# Nanobody design against a Mucilaginibacter thiol-disulfide isomerase/thioredoxin

The target was a thiol-disulfide isomerase/thioredoxin from Mucilaginibacter: MKKTILILCLITLVGVATKAQSTSINSFIADDQGILINSIAPDIVLPGINGYDIDANKSNYKYLLVNFWASWDRASRKQNPYFIKALDKFQSQGFGIMSVSVDSNVDFWQQAIKEDGTSGFLHLIDRDGLKSVYLKEFKVDFIPANFLIDNTGKVIAKNLRKNELYKLLATLLPDH

The starting nanobody, numbered sequentially along its chain, was: EVQLVESGGGLVQAGGSLRLSCVASGITISRHYMAWYRQPPGNERDWVATIASGFTEYADSVKGRFTVSRDNAKNTLYLQMNSLEPEDTATYYCWDFQYDIWGQGTLVTVSS

Co-folded model of the target and the binder:
């Protein structure tokens, strides 16, 4: 968990009384990395599972989660079950997931996809690894990082963890 | 046992249409990356189309003519092939990335 200085001053003074609430605040404040809310997300063109470049059109979705991860990063892989749950519920209402790996080894990347059961995501790989131009363009300091993007390409949320994605989508895509 | 079985191939005249089916058993394919490949006579297997959860992609040679789809209730992958050309003559295979399994193939012959 990223340490948050703004919470430290308040939480250390009253840490006992607000410990559970400060953990929730820290979870939401962990979204301070990355490009700003309401900015336009950069376009991504990278190889998919079949090795050919994919230029995913963000306007094909009502909402698209762009997820930066790697097979060697446990924290990013632990999010996948929550992303699967969200995709299962909301795919038919226009939600999709683009998972951008910063693995340099294609075999480790594909094996992790199979192990995590995420083959239904739009999987892209940047073999430049942590030198990825897309990590720089999205202003990602560390993985995992994610961005929820609307059909105009605008970032409406970032760094959603665990059930936060599902809960947000439930408000954005209510049953008819 | 996990199995993929293609059907729907046959002889068709140029300009015609066919729909291929790939029925999966022993697995649920609704969340899988799956693809259609084809092997023209005497040539290597070429990628045709991909489907994942809410995403499809096509080889340039078939864009606008072929459509991949999935019926989750029937656990079946489809390839709708329209405006067929003699160059589309091949054995068509479905493939599941998760289990790295192939169907037996179904032959499509497009006559001029």

Every structure and binding effect here came from a model, so please take them as predictions, not laboratory findings.

## Design 1: G54→D

Let's begin in CDR2, where the binder's G54 just grazed target Y61 and Q91. G54→D was predicted to impair binding severely. No reliable complex emerged, so there were no new contacts to inspect. This spot may need glycine's small size or backbone freedom.

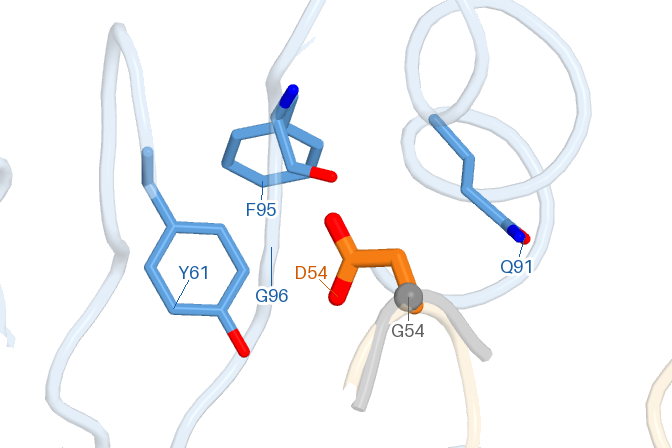
G54→D is overlaid on the earlier pose near target Y61 and Q91, with the old side chain gray, the new one orange and target residues blue. Here and below, any dashes link polar atoms that lie close in one sampled model; the text counts only contacts that most of the models share.

## Design 2: D100→K

Over in CDR3, D100→K reversed a charge that lightly touched target K114. So here's the deal: the variant was predicted to bind far worse than the incumbent, our best design so far. It had no dependable pose, perhaps because the two lysines repelled each other.

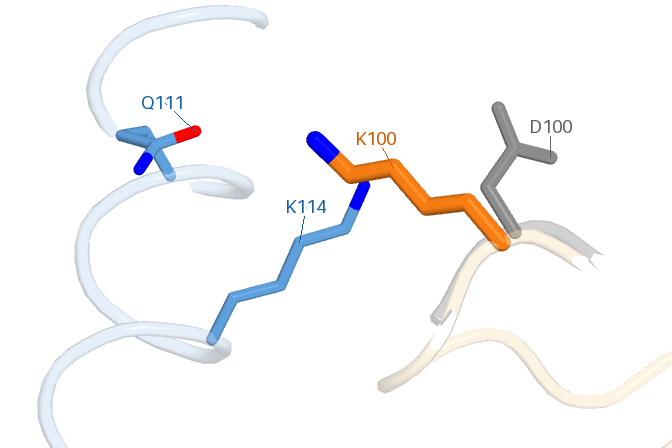
D100→K is overlaid on the earlier pose near target Q111 and K114.

## Design 3: R31→K/S53→P

In CDR1, R31 formed a salt bridge with target D88, while S53 in CDR2 rested against target L87 and G120. Both made backbone hydrogen bonds with G120. In the modelled complex, R31→K/S53→P reduced affinity.

The salt bridge and both bonds vanished, and binder Y33 lost its hold on target S119. New backbone bonds, from K31 to S119 and binder F97 to target K114, apparently couldn't compensate. Proline has no backbone NH to donate, and lysine reaches less far than arginine, so either could have been responsible.

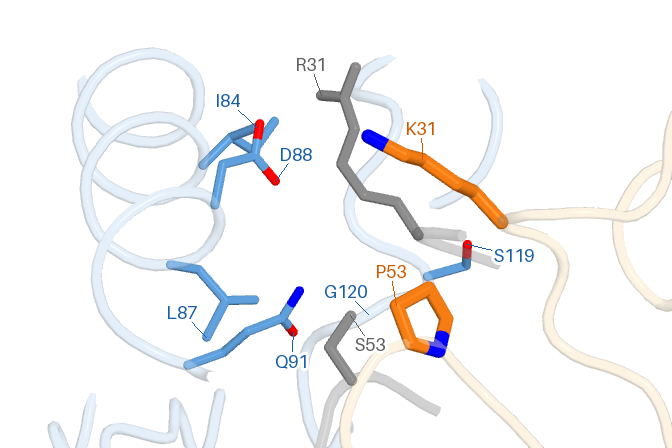
R31→K/S53→P is shown with target L87, D88, S119 and G120.

## Design 4: F55→S

Next, F55→S replaced a CDR2 ring that leaned on target L122. What it did, basically, was sharply reduce predicted binding. The model couldn't place this binder with confidence. A small, polar serine presumably left the greasy leucine uncovered.

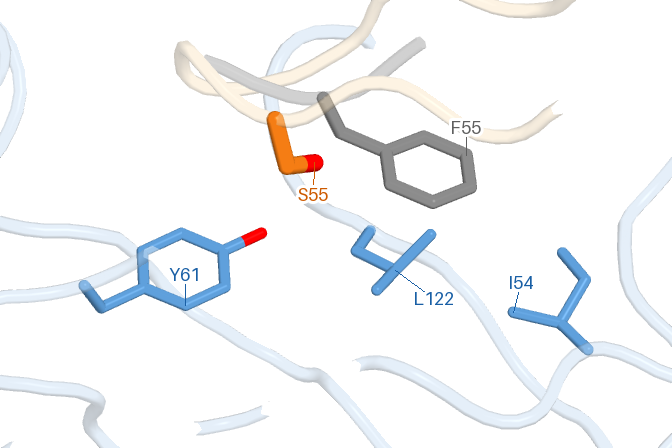
F55→S is shown with target I54, Y61 and L122.

## Design 5: S53→D/D100→E

Here we changed the serine against target L87 and G120, and lengthened the acid beside target K114. Introduced into this binder, S53→D/D100→E was a major predicted setback. No trustworthy pose remained. Aspartate may have been repelled by nearby target D88, though we can't separate the two replacements.

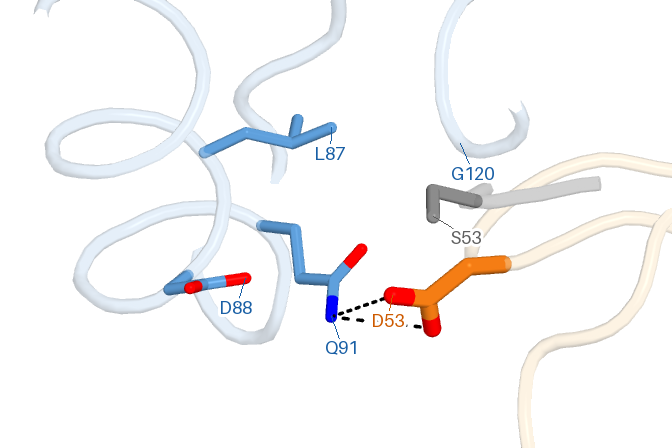
S53→D is shown with target L87, D88, Q91 and G120.

## Design 6: Y33→S/S53→N

The binder's Y33, in CDR1, lay against target I49 and S119, with a backbone hydrogen bond to the latter. S53 still met target L87 and G120. Y33→S/S53→N was expected to weaken binding greatly. The docking became uncertain. Losing the ring was a plausible cause, but asparagine may have contributed.

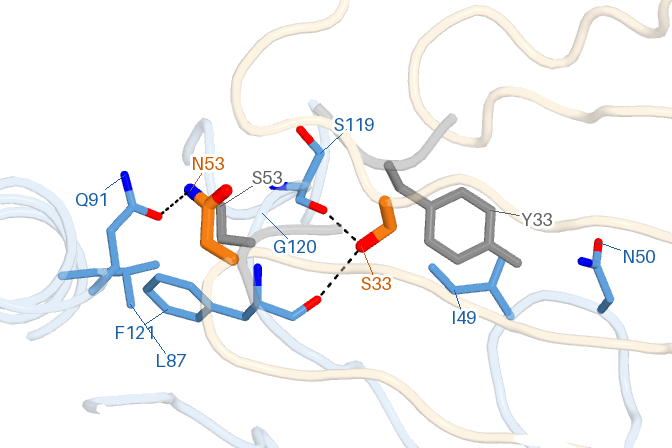
Y33→S/S53→N is shown with target I49, L87, S119 and G120.

## Design 7: A52→M

Now consider A52→M, at a CDR2 alanine that touched only target G120. Here's how it went: the variant was predicted to bind better, and became the incumbent. Methionine kept that contact and reached target L122. Its flexible, nonpolar chain likely covered surface that alanine couldn't.

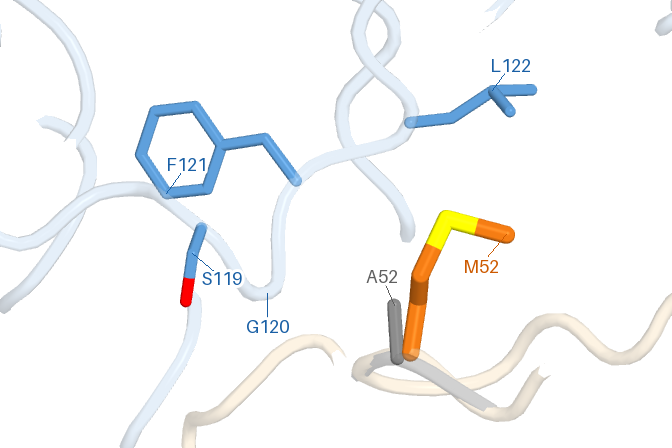
A52→M is shown with target G120 and L122.

## Design 8: R31→E/F97→D

This pair put acids in place of R31, the partner of target D88, and F97, a CDR3 ring nestled among target I49, Q110, I113, K114 and S119. For the modelled complex, R31→E/F97→D was strongly affinity-reducing. No credible pose was found. Either an acid facing D88 or a charge among the isoleucines could explain that.

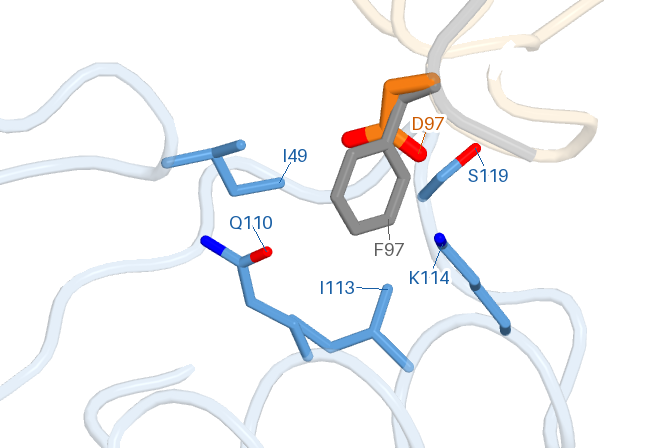
F97→D is overlaid on the earlier pose among target I49, Q110, I113, K114 and S119.

## Design 9: Y33→I

Back at the tyrosine lying on target I49 and S119, Y33→I came alone. Its predicted effect, basically, was to cut binding drastically. The binder had no well-defined placement. Read alongside the serine variant, this suggested that hydrophobicity wasn't enough, and that tyrosine's flat ring or hydroxyl mattered.

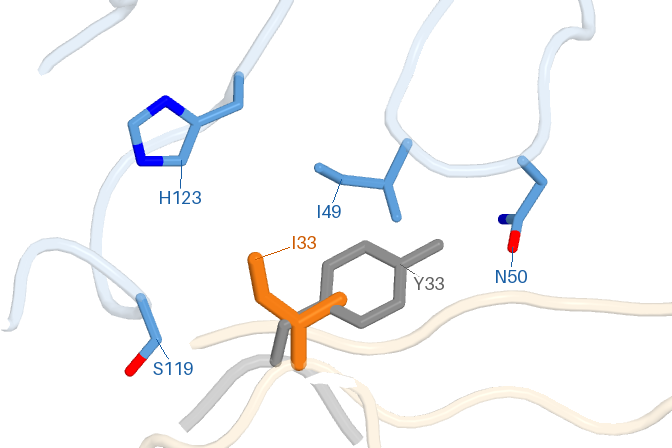
Y33→I is shown with target I49, N50 and S119.

## Design 10: E57→Q

E57→Q removed the charge from a CDR2 residue resting on target I54. In this binder, it was a predicted setback.

Glutamine hydrogen-bonded to target N50 and the backbone of target D53. Binder Y33 also gained a bond to N50's backbone, and binder S53 one to target Q91. But Y33 lost its bond to target S119, while binder M52 and S53 slipped off target G120 and L87, respectively. Those losses may have outweighed the gains.

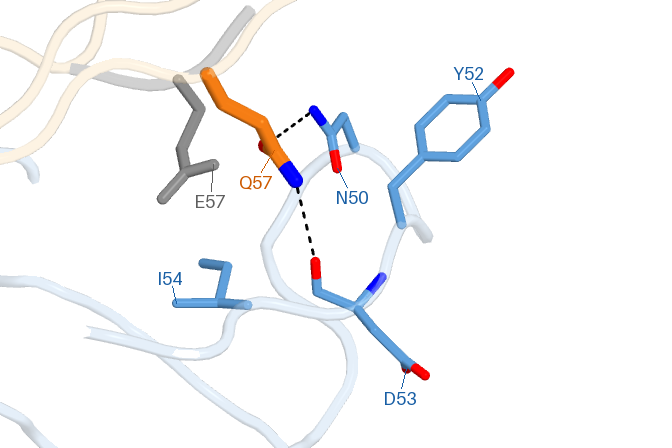
E57→Q is shown with target N50, Y52, D53 and I54.

## Design 11: S53→Q/Y99→S

We again changed the serine beside target L87 and G120, together with Y99, a CDR3 residue without steady target contact. S53→Q/Y99→S was predicted to improve binding, and both replacements entered the incumbent.

Glutamine preserved serine's contacts, including the backbone bond, packed against target Q91, and hydrogen-bonded to both Q91 and target D88. Binder S99 still had no stable partner. A longer, neutral amide seemed well suited to that polar helix face, although neither replacement was tested alone.

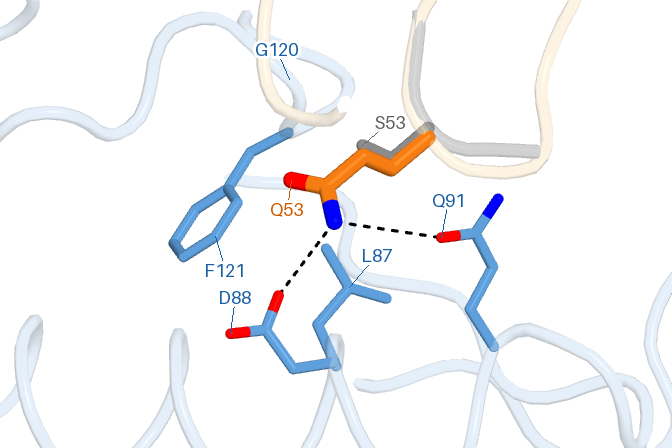
S53→Q is shown with target L87, D88, Q91 and G120.

## Design 12: R31→P

By now, binder R31 touched target I84 as well as bonding to D88 and G120. So here's the story with R31→P: it was expected to bind much worse. No convincing complex formed. Proline offers neither a positive charge nor a backbone NH, and it may also have distorted the loop.

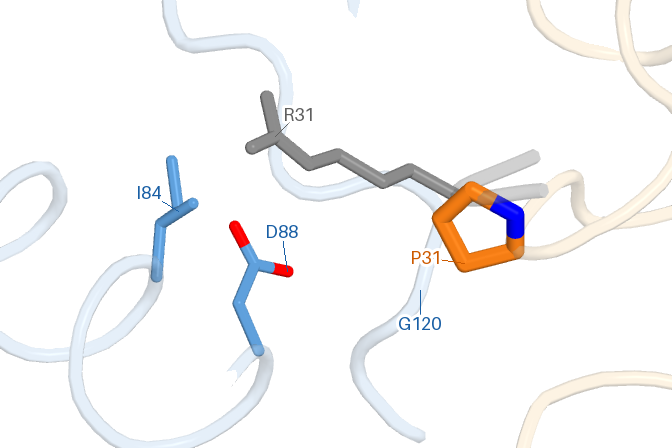
R31→P is shown with target I84, D88 and G120.

## Design 13: T50→G

The binder's T50, in CDR2, only brushed target N50. In the computed complex, T50→G lowered affinity substantially.

Glycine made no lasting contact, while binder W47 gained packing on target N50 and binder Y33 a backbone-to-backbone bond with target S119. The contacts didn't explain so large a drop. Perhaps threonine supported the binder's own structure.

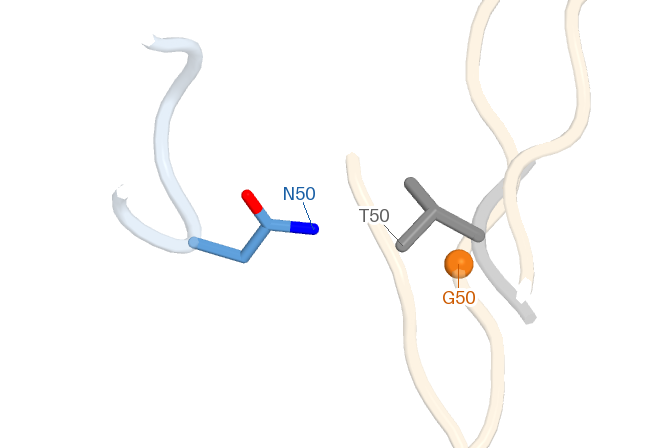
T50→G is shown with target N50.

## Design 14: T50→K/F97→V

Here that same threonine beside target N50 became lysine, and the ring among target I49, I113 and K114 became valine. What T50→K/F97→V did was reduce predicted binding severely. The pose was unresolved. Valine may have underfilled the ring's site, or lysine may have disturbed whatever threonine supported.

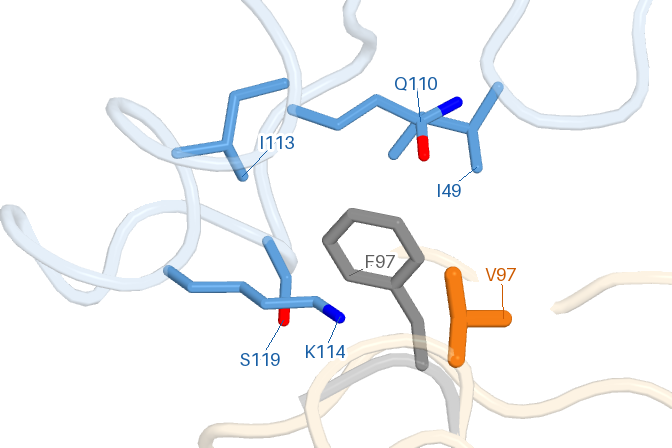
F97→V is overlaid on the earlier pose among target I49, Q110, I113, K114 and S119.

## Design 15: H32→Q

In CDR1, H32 made only glancing contact with target S119 and G120. Introduced here, H32→Q was a large predicted setback. Yet glutamine hydrogen-bonded to S119, and binder F97 gained a backbone bond to target K114. The contacts left this unexplained, though histidine may have helped shape the loop.

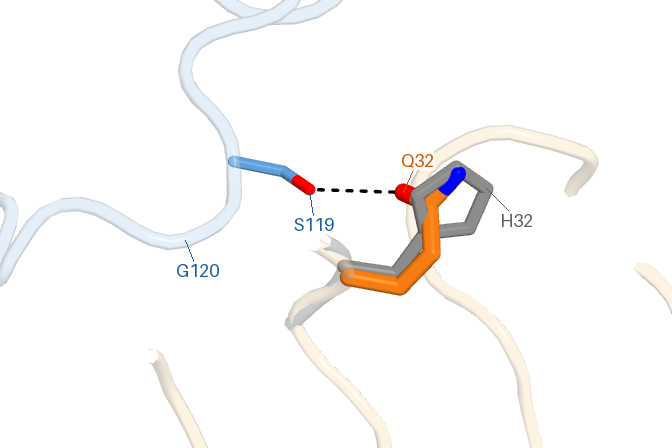
H32→Q is shown with target S119 and G120.

## Design 16: E57→Q

We returned to E57→Q, now with Q53 and S99 in the binder and the glutamate just skimming target D53 and I54. This time it was predicted to improve binding, and it was kept.

As before, glutamine bonded to target N50 and D53's backbone, and binder Y33 bonded to N50's backbone. But the only loss was binder Q53's bond to target D88. Perhaps Q53 held the loop against target L87 where serine had slipped, letting the new bonds pay off.

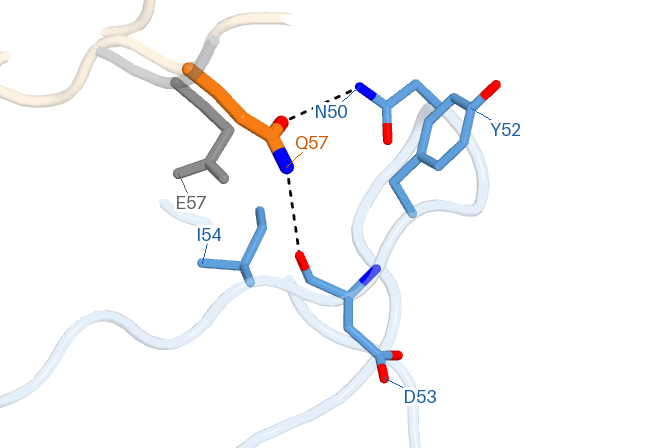
E57→Q is shown with target N50, Y52, D53 and I54.

## What this target wants

The best design carried A52→M/S53→Q/E57→Q/Y99→S. It had a confidently modelled interface and was predicted to bind far better than the start: EVQLVESGGGLVQAGGSLRLSCVASGITISRHYMAWYRQPPGNERDWVATIMQGFTQYADSVKGRFTVSRDNAKNTLYLQMNSLEPEDTATYYCWDFQSDIWGQGTLVTVSS

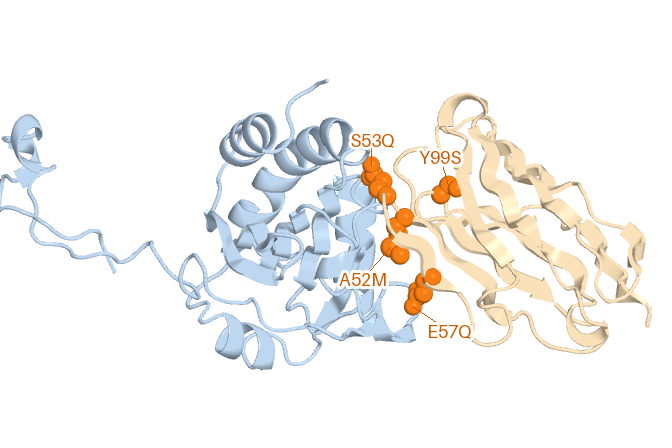
The final complex has the target in pale blue, the binder in pale orange and the changed side chains as orange spheres.

So what did the predictions favor? They favored aromatic binder residues on the target's nonpolar patches: Y33 on I49, F55 on L122, and F97 among I49, I113 and K114, with M52 adding cover on L122. They favored arginine at binder position 31, facing target D88, and backbone bonds from positions 31 and 53 to target G120. Neutral glutamines suited the polar sites, with binder Q53 reaching target Q91 and binder Q57 reaching target N50 and D53, though Q57 helped only after S53→Q/Y99→S. Binder W47 on target Y52 and Q98 on target K114 also contributed contacts, but were never varied.

The predictions argued against shrinking the tested rings, putting proline at 31 or 53, or placing like charges near target D88 or K114, although some of that evidence came from paired replacements. They also favored leaving the binder's H32, T50, G54 and D100 alone, however lightly those residues touched the target.